# Editing a minibinder against 3-deoxy-manno-octulosonate cytidylyltransferase

The target is 3-deoxy-manno-octulosonate cytidylyltransferase from Helicobacter pylori.

Target sequence: MIIIPARLKSSRFENKVLEDIFGLPMVVRCAKNANLVDECVVACDDESIMQTCQKFRIKAVLTSKHHNSGTERCLEAARILGLKNDERVLNLQGDEPFLEKEVILALLEATQNAPFMATCAKVIDEEQAKSPNLVKVVLDSQNNALYFSRSLIPVLRDFDAKRQTPLLGHIGIYGFHNKEILEELCALKPCVLEEIEKLEQLRALYYQKKIAVKIVQSQSVGIDTKEDLQNALKIFSPNLLER

Starting binder: MDYEEEYPDLSAEEAIELFKKELERYAEKKAKGEDVYEEAANLEELFDFVIEKAGINLTFFEFVRELRQ

Predicted starting complex, target first:
């Protein structure tokens, strides 16, 4: 089961998940992409998202407005849907409409082998790594996350040296081998690190839970602002097919 | 338009050619600043048809990218 948490309010982009992308709302694009891999349900916080999904024949459930994270919203949706404790859950985002199918498949594969949860990362350059909106991740020798930060990590102490490892940008999608792991994650108490960084996944690391990371190739970018959308449309616009 | 109901005998290759033509029309009208609502709706319906007929397992934007070459 793939669950896409979607909230109506976005401080930087009003009603972002309902914004039109070549005739379909952003969340509908995300759900159609997910449905290429597995059964998908949108977990929404507002009737307008629910009605939009129904109009486009996307399965949706209405969830509480009071969730503090997309992961909590996914758990409520899994409970409403009656998912068994041994059922796999993938948490995708309602604001990544350009995410490649191969990235979703890579998450699915990584989730099967993860001791707790899985996510994805992509190689980025230093210009990309300077943005606090693109989360950076550093890995151990087995590709488990050591830390996630909005700061550029790891820091190259000698600014002239070549990097021995690539910079990695986090793709904010998660896999849970079963619903029981998702239940365990959401039962963990909030931690100071997740609040400082505004990164919900840091709670897992704070309580010594492993996050397996699959390195993938992706040109997708998350949409946080109207400018992000316009820049992404320049890259993915059908008019780029003209010669 | 529901291409599956209107054109049940359409081959996968023919559906891809229709998609390409509709994409050109979309791009031309958009470049002129014209309303492309109908063209966008047709592209999505043609895409769903092509996925079914050709057995293509790509996202909309992955398919558009494949058509560049």
């Amino acid at each position: 089961m793939i669950i896409i948490p979607a909230r109506l309010k976005s401080s930087r982009f009003e009603n972002k998940v309902l914004e039109d992308i070549f005739g379909l709302p952003m969340v509908v694009r995300c759900a159609k992409n997910a449905n290429l891999v597995d059964e998908c349900v949108v977990a929404c916080d507002d009737e307008s998202i629910m009605q939009t999904c129904q109009k486009f024949r996307i399965k949706a459930v209405l969830t509480s407005k009071h969730h503090n994270s997309g992961t909590e919203r996914c758990l409520e949706a899994a409970r409403i849907l009656g998912l068994k404790n041994d059922e796999r859950v993938l948490n995708l985002q309602g604001d990544e409409p350009f995410l490649e199918k191969e990235v979703i498949l890579a998450l699915l594969e990584a989730t099967q082998n993860a001791p707790f949860m899985a996510t994805c990362a992509k190689v980025i350059d230093e210009e990309q790594a300077k943005s606090p909106n693109l989360v950076k991740v550093v890995l151990d020798s087995q590709n488990n996350a050591l830390y996630f930060s909005r700061s550029l990590i790891p820091v190259l102490r000698d600014f002239d040296a070549k990097r021995q490892t690539p910079l990695l940008g986090h793709i904010g999608i998660y896999g849970f081998h079963n619903k029981e792991i998702l239940e365990e994650l959401c039962a963990l108490k909030p931690c100071v690190l997740e609040e400082i960084e505004k990164l919900e996944q840091l709670r897992a690391l704070y309580y010594q839970k492993k996050i397996a990371v699959k390195i993938v190739q992706s040109q997708s970018v998350g949409i946080d602002t109207k400018e992000d959308l316009q820049n992404a449309l320049k890259i993915f616009s059908p008019n780029l097919l003209e010669r | 338009m529901d291409y599956e109901e209107e054109y049940p005998d359409l081959s996968a290759e023919e559906a891809i050619e229709l998609f390409k033509k509709e994409l050109e029309r979309y791009a031309e009208k958009k470049a002129k600043g014209e309303d492309v609502y109908e063209e966008a709706a047709n592209l999505e319906e043609l895409f769903d048809f092509v996925i079914e007929k050709a057995g293509i397992n790509l996202t909309f934007f992955e398919f558009v990218r494949e058509l560049r070459q």

Every structure here is predicted, and every outcome comes from comparing computed interfaces rather than from measurement.

## Mutant 1: A27→L

The A27→L substitution is predicted to be neutral for affinity. Leucine adds hydrophobic bulk to the binder's first helix, but neither version docks convincingly, so there are no contacts to compare. The starting design stays.

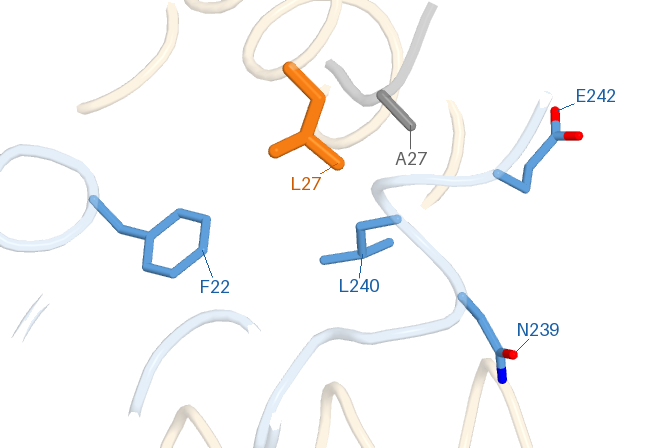
A27→L, with the old side chain in gray, the new one in orange, and target F22, N239, L240 and E242 in blue. Only one of the repeated predictions is pictured each time, with dashes for its possible hydrogen bonds; the description keeps to bonds found in a majority of the models.

## Mutant 2: E28→K

When you put E28→K into the binder, predicted affinity holds. The edit reverses a charge on the first helix, and the binder's placement remains as uncertain as before. It is not kept.

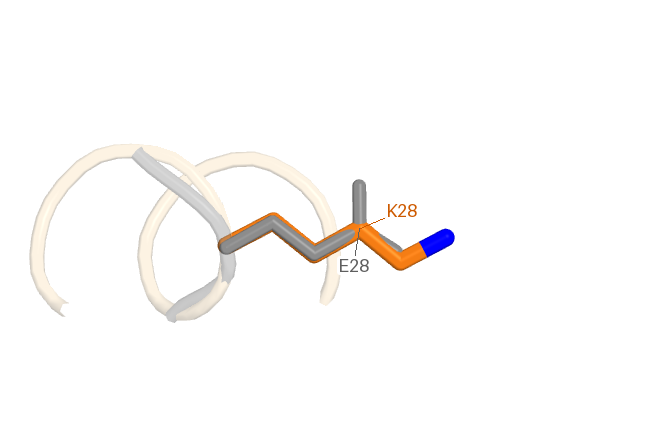
E28→K, with the old binder overlaid on the new pose and no target residue near enough to draw.

## Mutant 3: E44→D

What E44→D does is boost predicted binding. The binder now takes up a credible position, with D44, on its second helix, resting against target L24 and forming a salt bridge to target K32. Aspartate keeps glutamate's negative charge but is one methylene shorter, so the gain plausibly comes from where that charge sits. This becomes the best design so far.

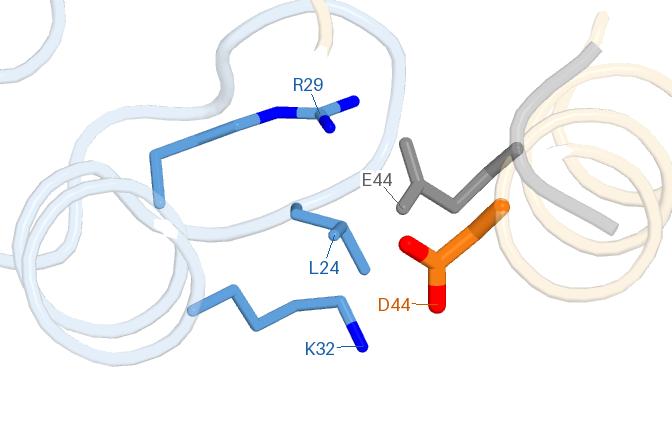
E44→D beside target L24, R29 and K32.

## Mutant 4: F61→I

The short version for F61→I: no real change in predicted binding. On the third helix, binder F61 lies against a hydrophobic patch of target I21, F22, F98 and F236. Isoleucine keeps the aromatic partners but loses I21.

Elsewhere, binder L23, A31 and Y37 pick up target P238, L241 and K55, respectively. Binder D48 loses its salt bridge to target K32, and binder R68 leaves target N239. These gains and losses may cancel, and F61 is retained.

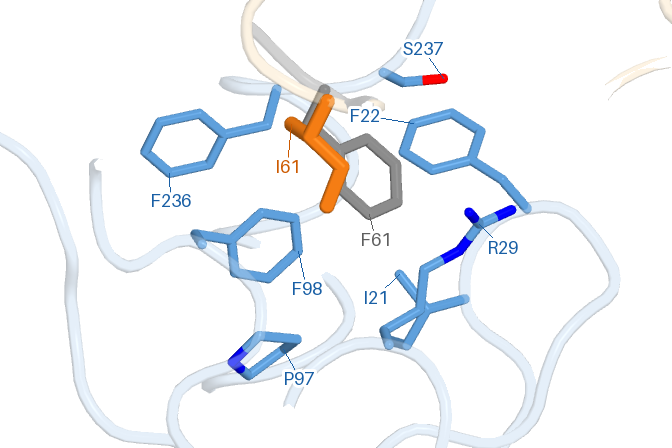
F61→I among target residues including I21, F22, F98 and F236.

## Mutant 5: E62→D + R68→N

The predicted affinity conferred by E62→D + R68→N trails that of the best design so far. Both edits shorten third-helix side chains: binder E62 lies against target E100, and binder R68 against target N239 and L240. The mutant cannot be placed reliably. Lost reach is a possible cause, but the edits' effects cannot be separated, and both are dropped.

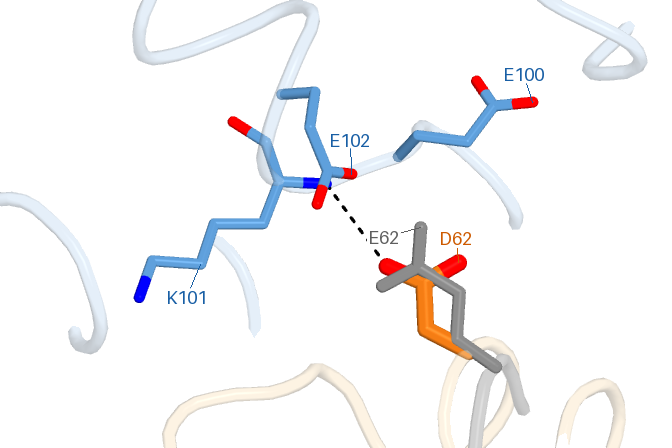
E62→D with target E100, K101 and E102.

## Mutant 6: Y26→M + N57→W

All told, the Y26→M + N57→W mutant is predicted to bind more weakly. Before the edits, binder Y26 on the first helix meets target F22, while binder N57, in a loop, hydrogen-bonds to target K101. Afterwards the docking is uncertain. Methionine removes an aromatic ring and tryptophan replaces a compact amide with a bulky indole, so either could be responsible. Neither is kept.

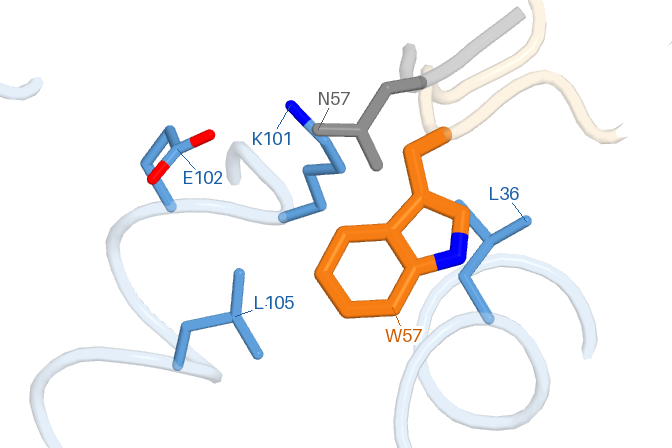
N57→W near target L36, K101, E102 and L105.

## Mutant 7: T59→W

The T59→W substitution sharply reduces predicted affinity. Binder T59, in the loop before the third helix, nestles among target N33, L36 and K101. With tryptophan there, no dependable binding arrangement emerges. A space that suits threonine probably cannot hold so large a ring, and T59 stays.

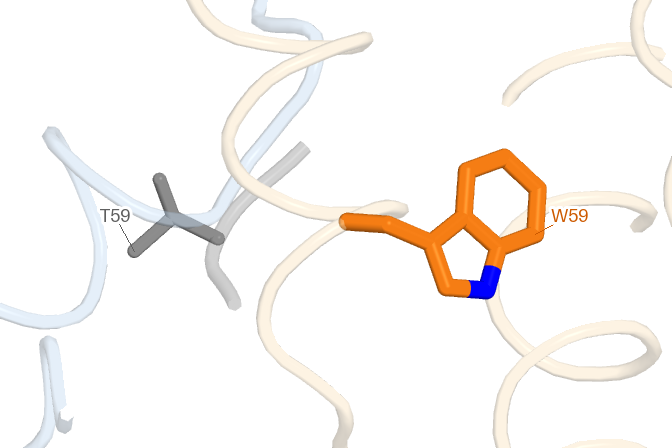
T59→W, with the old binder superimposed on the new pose and no target residue within drawing range.

## Mutant 8: Y26→W + F61→W

When you put Y26→W + F61→W into the binder, predicted affinity falls steeply. Both original rings touch target F22, and binder F61 also meets target I21, F98 and F236. The mutant has no well-defined position on the target. Larger rings may overcrowd this patch, though neither edit can be blamed individually. Both are discarded.

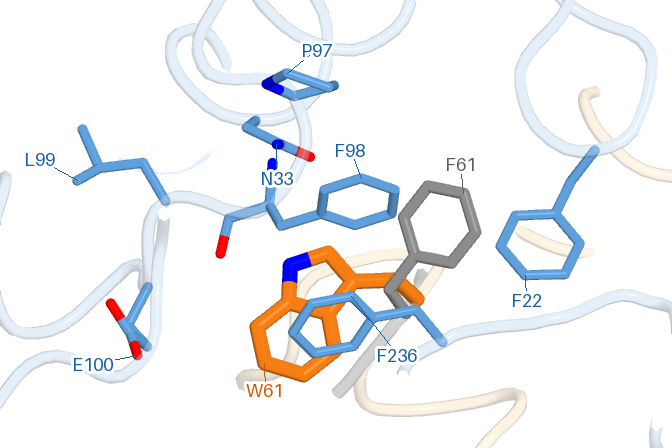
F61→W with target residues including F22, N33, F98 and F236.

## Mutant 9: D48→Y + R68→V

What D48→Y + R68→V does is greatly boost predicted binding. On the second helix, binder D48 gives up its salt bridge to target K32 for a tyrosine that only grazes target K32 and L36. Near the end of the third helix, binder V68 lies against target S237 and P238, where arginine met N239 and L240. Binder F61 also gains target L233, and binder R65 forms a backbone-to-backbone hydrogen bond with target F236.

A compact valine may let the helix end settle closer, but the credit belongs to the pair, since neither edit is tested alone. Both carry forward in the best design so far.

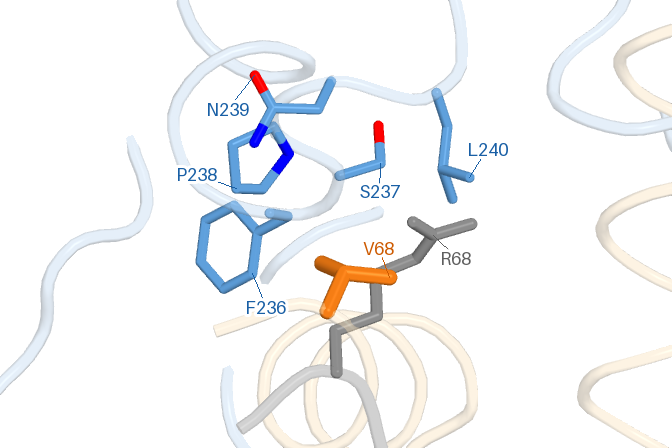
R68→V alongside target F236, S237, P238, N239 and L240.

## Mutant 10: A40→G

The short version for A40→G: predicted binding is probably worse. Either residue at this second-helix position only brushes target F22 and G23.

Farther off, salt bridges appear from binder E24 to target R243 and from binder D44 to target R29, and binder Y48 settles against target K32. However, binder F61 loses target L233, binder V68 loses target P238, and the backbone bond from binder R65 to target F236 disappears. Glycine may loosen the helix, though the local contacts offer no explanation. A40 stays.

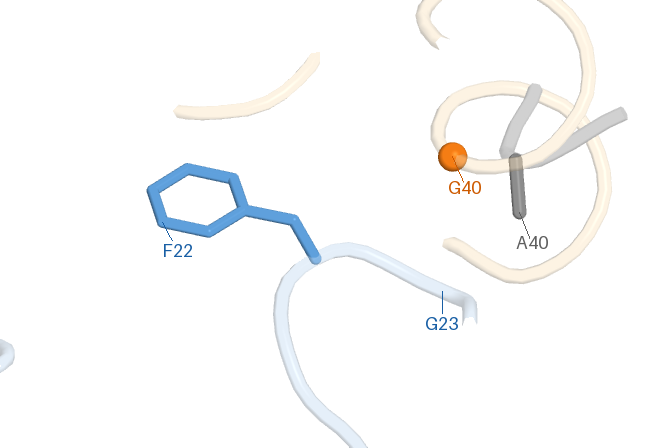
A40→G next to target F22 and G23.

## Mutant 11: F61→V

The predicted affinity conferred by F61→V slightly exceeds that of the best design so far. Valine keeps target F98 and F236 while giving up target I21, F22, R29 and L233, and binder V64 now reaches target F22. The backbone bond from binder R65 to target F236 is lost, as is the contact of binder V68 with target P238.

Together with the neutral isoleucine result, this suggests that position 61 can do without a ring, perhaps because a neighbor can cover part of the patch. V61 is carried forward.

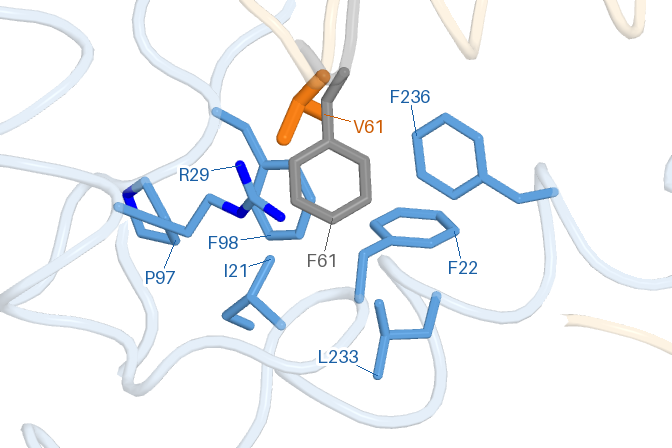
F61→V amid target residues including I21, F22, F98, L233 and F236.

## Mutant 12: E24→D

All told, the E24→D mutant is predicted to bind slightly more weakly. Neither acid at this first-helix position makes lasting contact with the target, so the effect seems indirect.

Binder Y26 gains target L240, binder A27 gains target N239, and binder K29 makes a backbone hydrogen bond with target R243. Meanwhile, target G23 loses its hydrogen bond from binder Y26 and its contact with binder A40, and binder V68 loses a backbone hydrogen bond with target N239. The trade may be mildly unfavorable, and E24 stays.

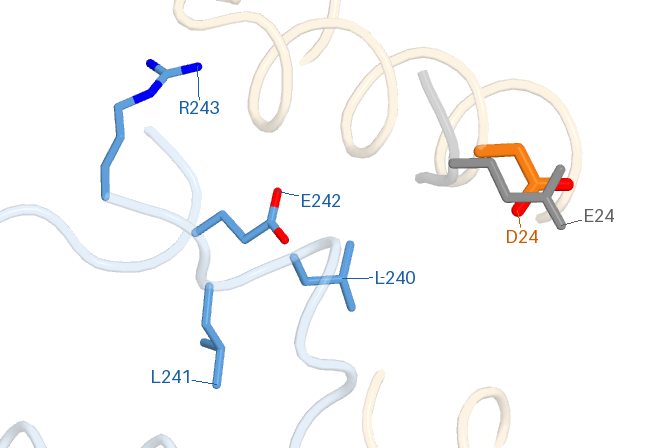
E24→D with target L240, L241, E242 and R243.

## Mutant 13: E62→K

The E62→K substitution greatly reduces predicted affinity. Binder E62 lies against target E100 and hydrogen-bonds to the backbone of target K101, whereas the lysine mutant finds no reliable placement. Lysine cannot accept that hydrogen bond, and target K101 may repel it. The earlier loss with aspartate would fit a need for length as well as charge, although that mutant carries a second edit. E62 is retained.

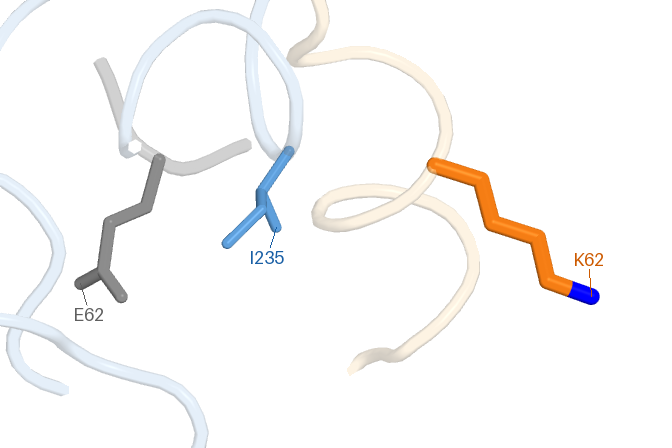
E62→K, with the old binder overlaid on the new pose and target I235 drawn.

## Mutant 14: E24→Q

When you put E24→Q into the binder, predicted affinity is about unchanged. Glutamate has no consistent partner here, and glutamine just skims target R243. Binder E28 gains target L241, while binder D44 loses its packing against target K32 and binder V68 its backbone hydrogen bond with target N239. The charge at position 24 appears dispensable, but the edit brings no advantage and is not kept.

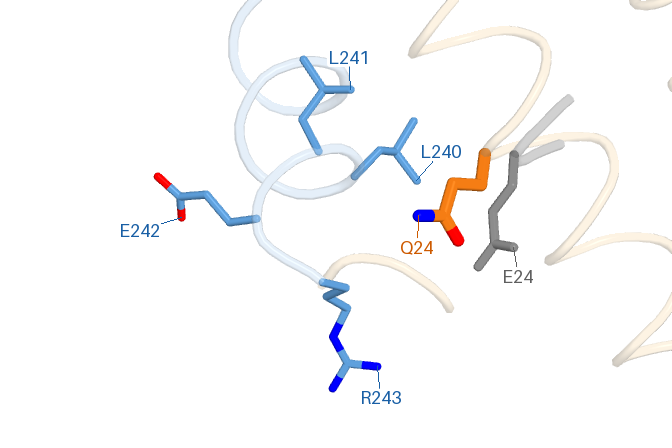
E24→Q near target L240, L241, E242 and R243.

## Mutant 15: D44→E

What D44→E does is reduce predicted binding. Binder D44 both leans on target K32 and pairs with its charge, while the longer glutamate bridges to target R29 instead. Binder V68 gains target L241 but loses its backbone hydrogen bond with target N239, and binder A40 leaves target G23. This reversal agrees with mutant 3, suggesting that the shorter acid is better placed for target K32. D44 stays.

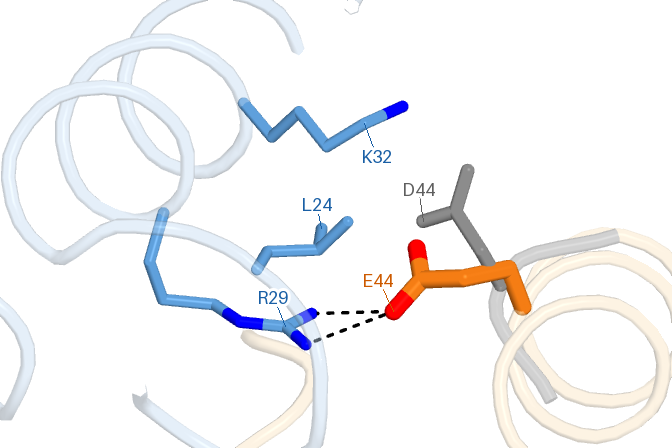
D44→E with target L24, R29 and K32.

## The design with E44→D + D48→Y + F61→V + R68→V

Mutant 11 is the best overall. It is predicted to bind far better than the starting design, with moderate confidence in the modelled interface.

Final binder: MDYEEEYPDLSAEEAIELFKKELERYAEKKAKGEDVYEEAANLDELFYFVIEKAGINLTFVEFVRELVQ

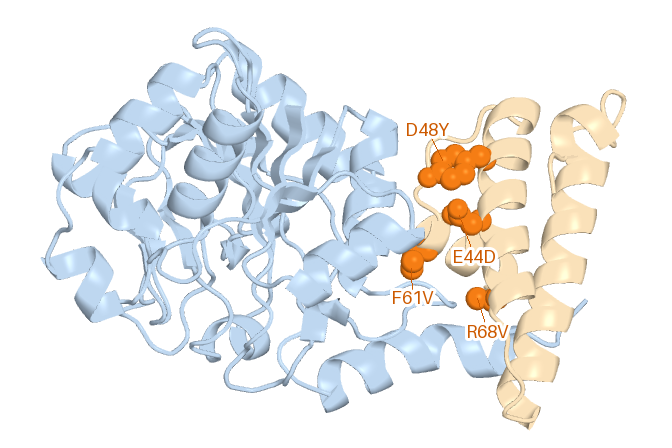
The final complex, with the target in pale blue, the binder in pale orange and the side chains that differ from the start as orange spheres.

## What this target wants from a binder

The predictions favor hydrophobic cover for target F22, F98, F236 and L240. Binder V61, V64 and V68 supply compact side chains, joined by Y26 and F60 against target F22, and by L23 and A27 against target L240. Binder F47 and Y48 cover target L36, although the benefit of Y48 and V68 is established in the predictions only as a pair.

Among polar residues, the best supported are a short acid at binder 44, facing target K32, and glutamate at binder 62, reaching the backbone of target K101. The binder's loop appears suited by a small T59 and by N57, which hydrogen-bonds to target K101. The final model also has a salt bridge from binder K30 to target D20 and a hydrogen bond from binder R65 to target Q219, both untested by direct edits.

The predictions disfavor tryptophan at binder 59, lysine at 62, glutamate at 44, and tryptophans at 26 and 61 together. The pairs E62→D + R68→N and Y26→M + N57→W also fare worse. Glycine at binder 40 is probably unfavorable, and aspartate at 24 slightly so.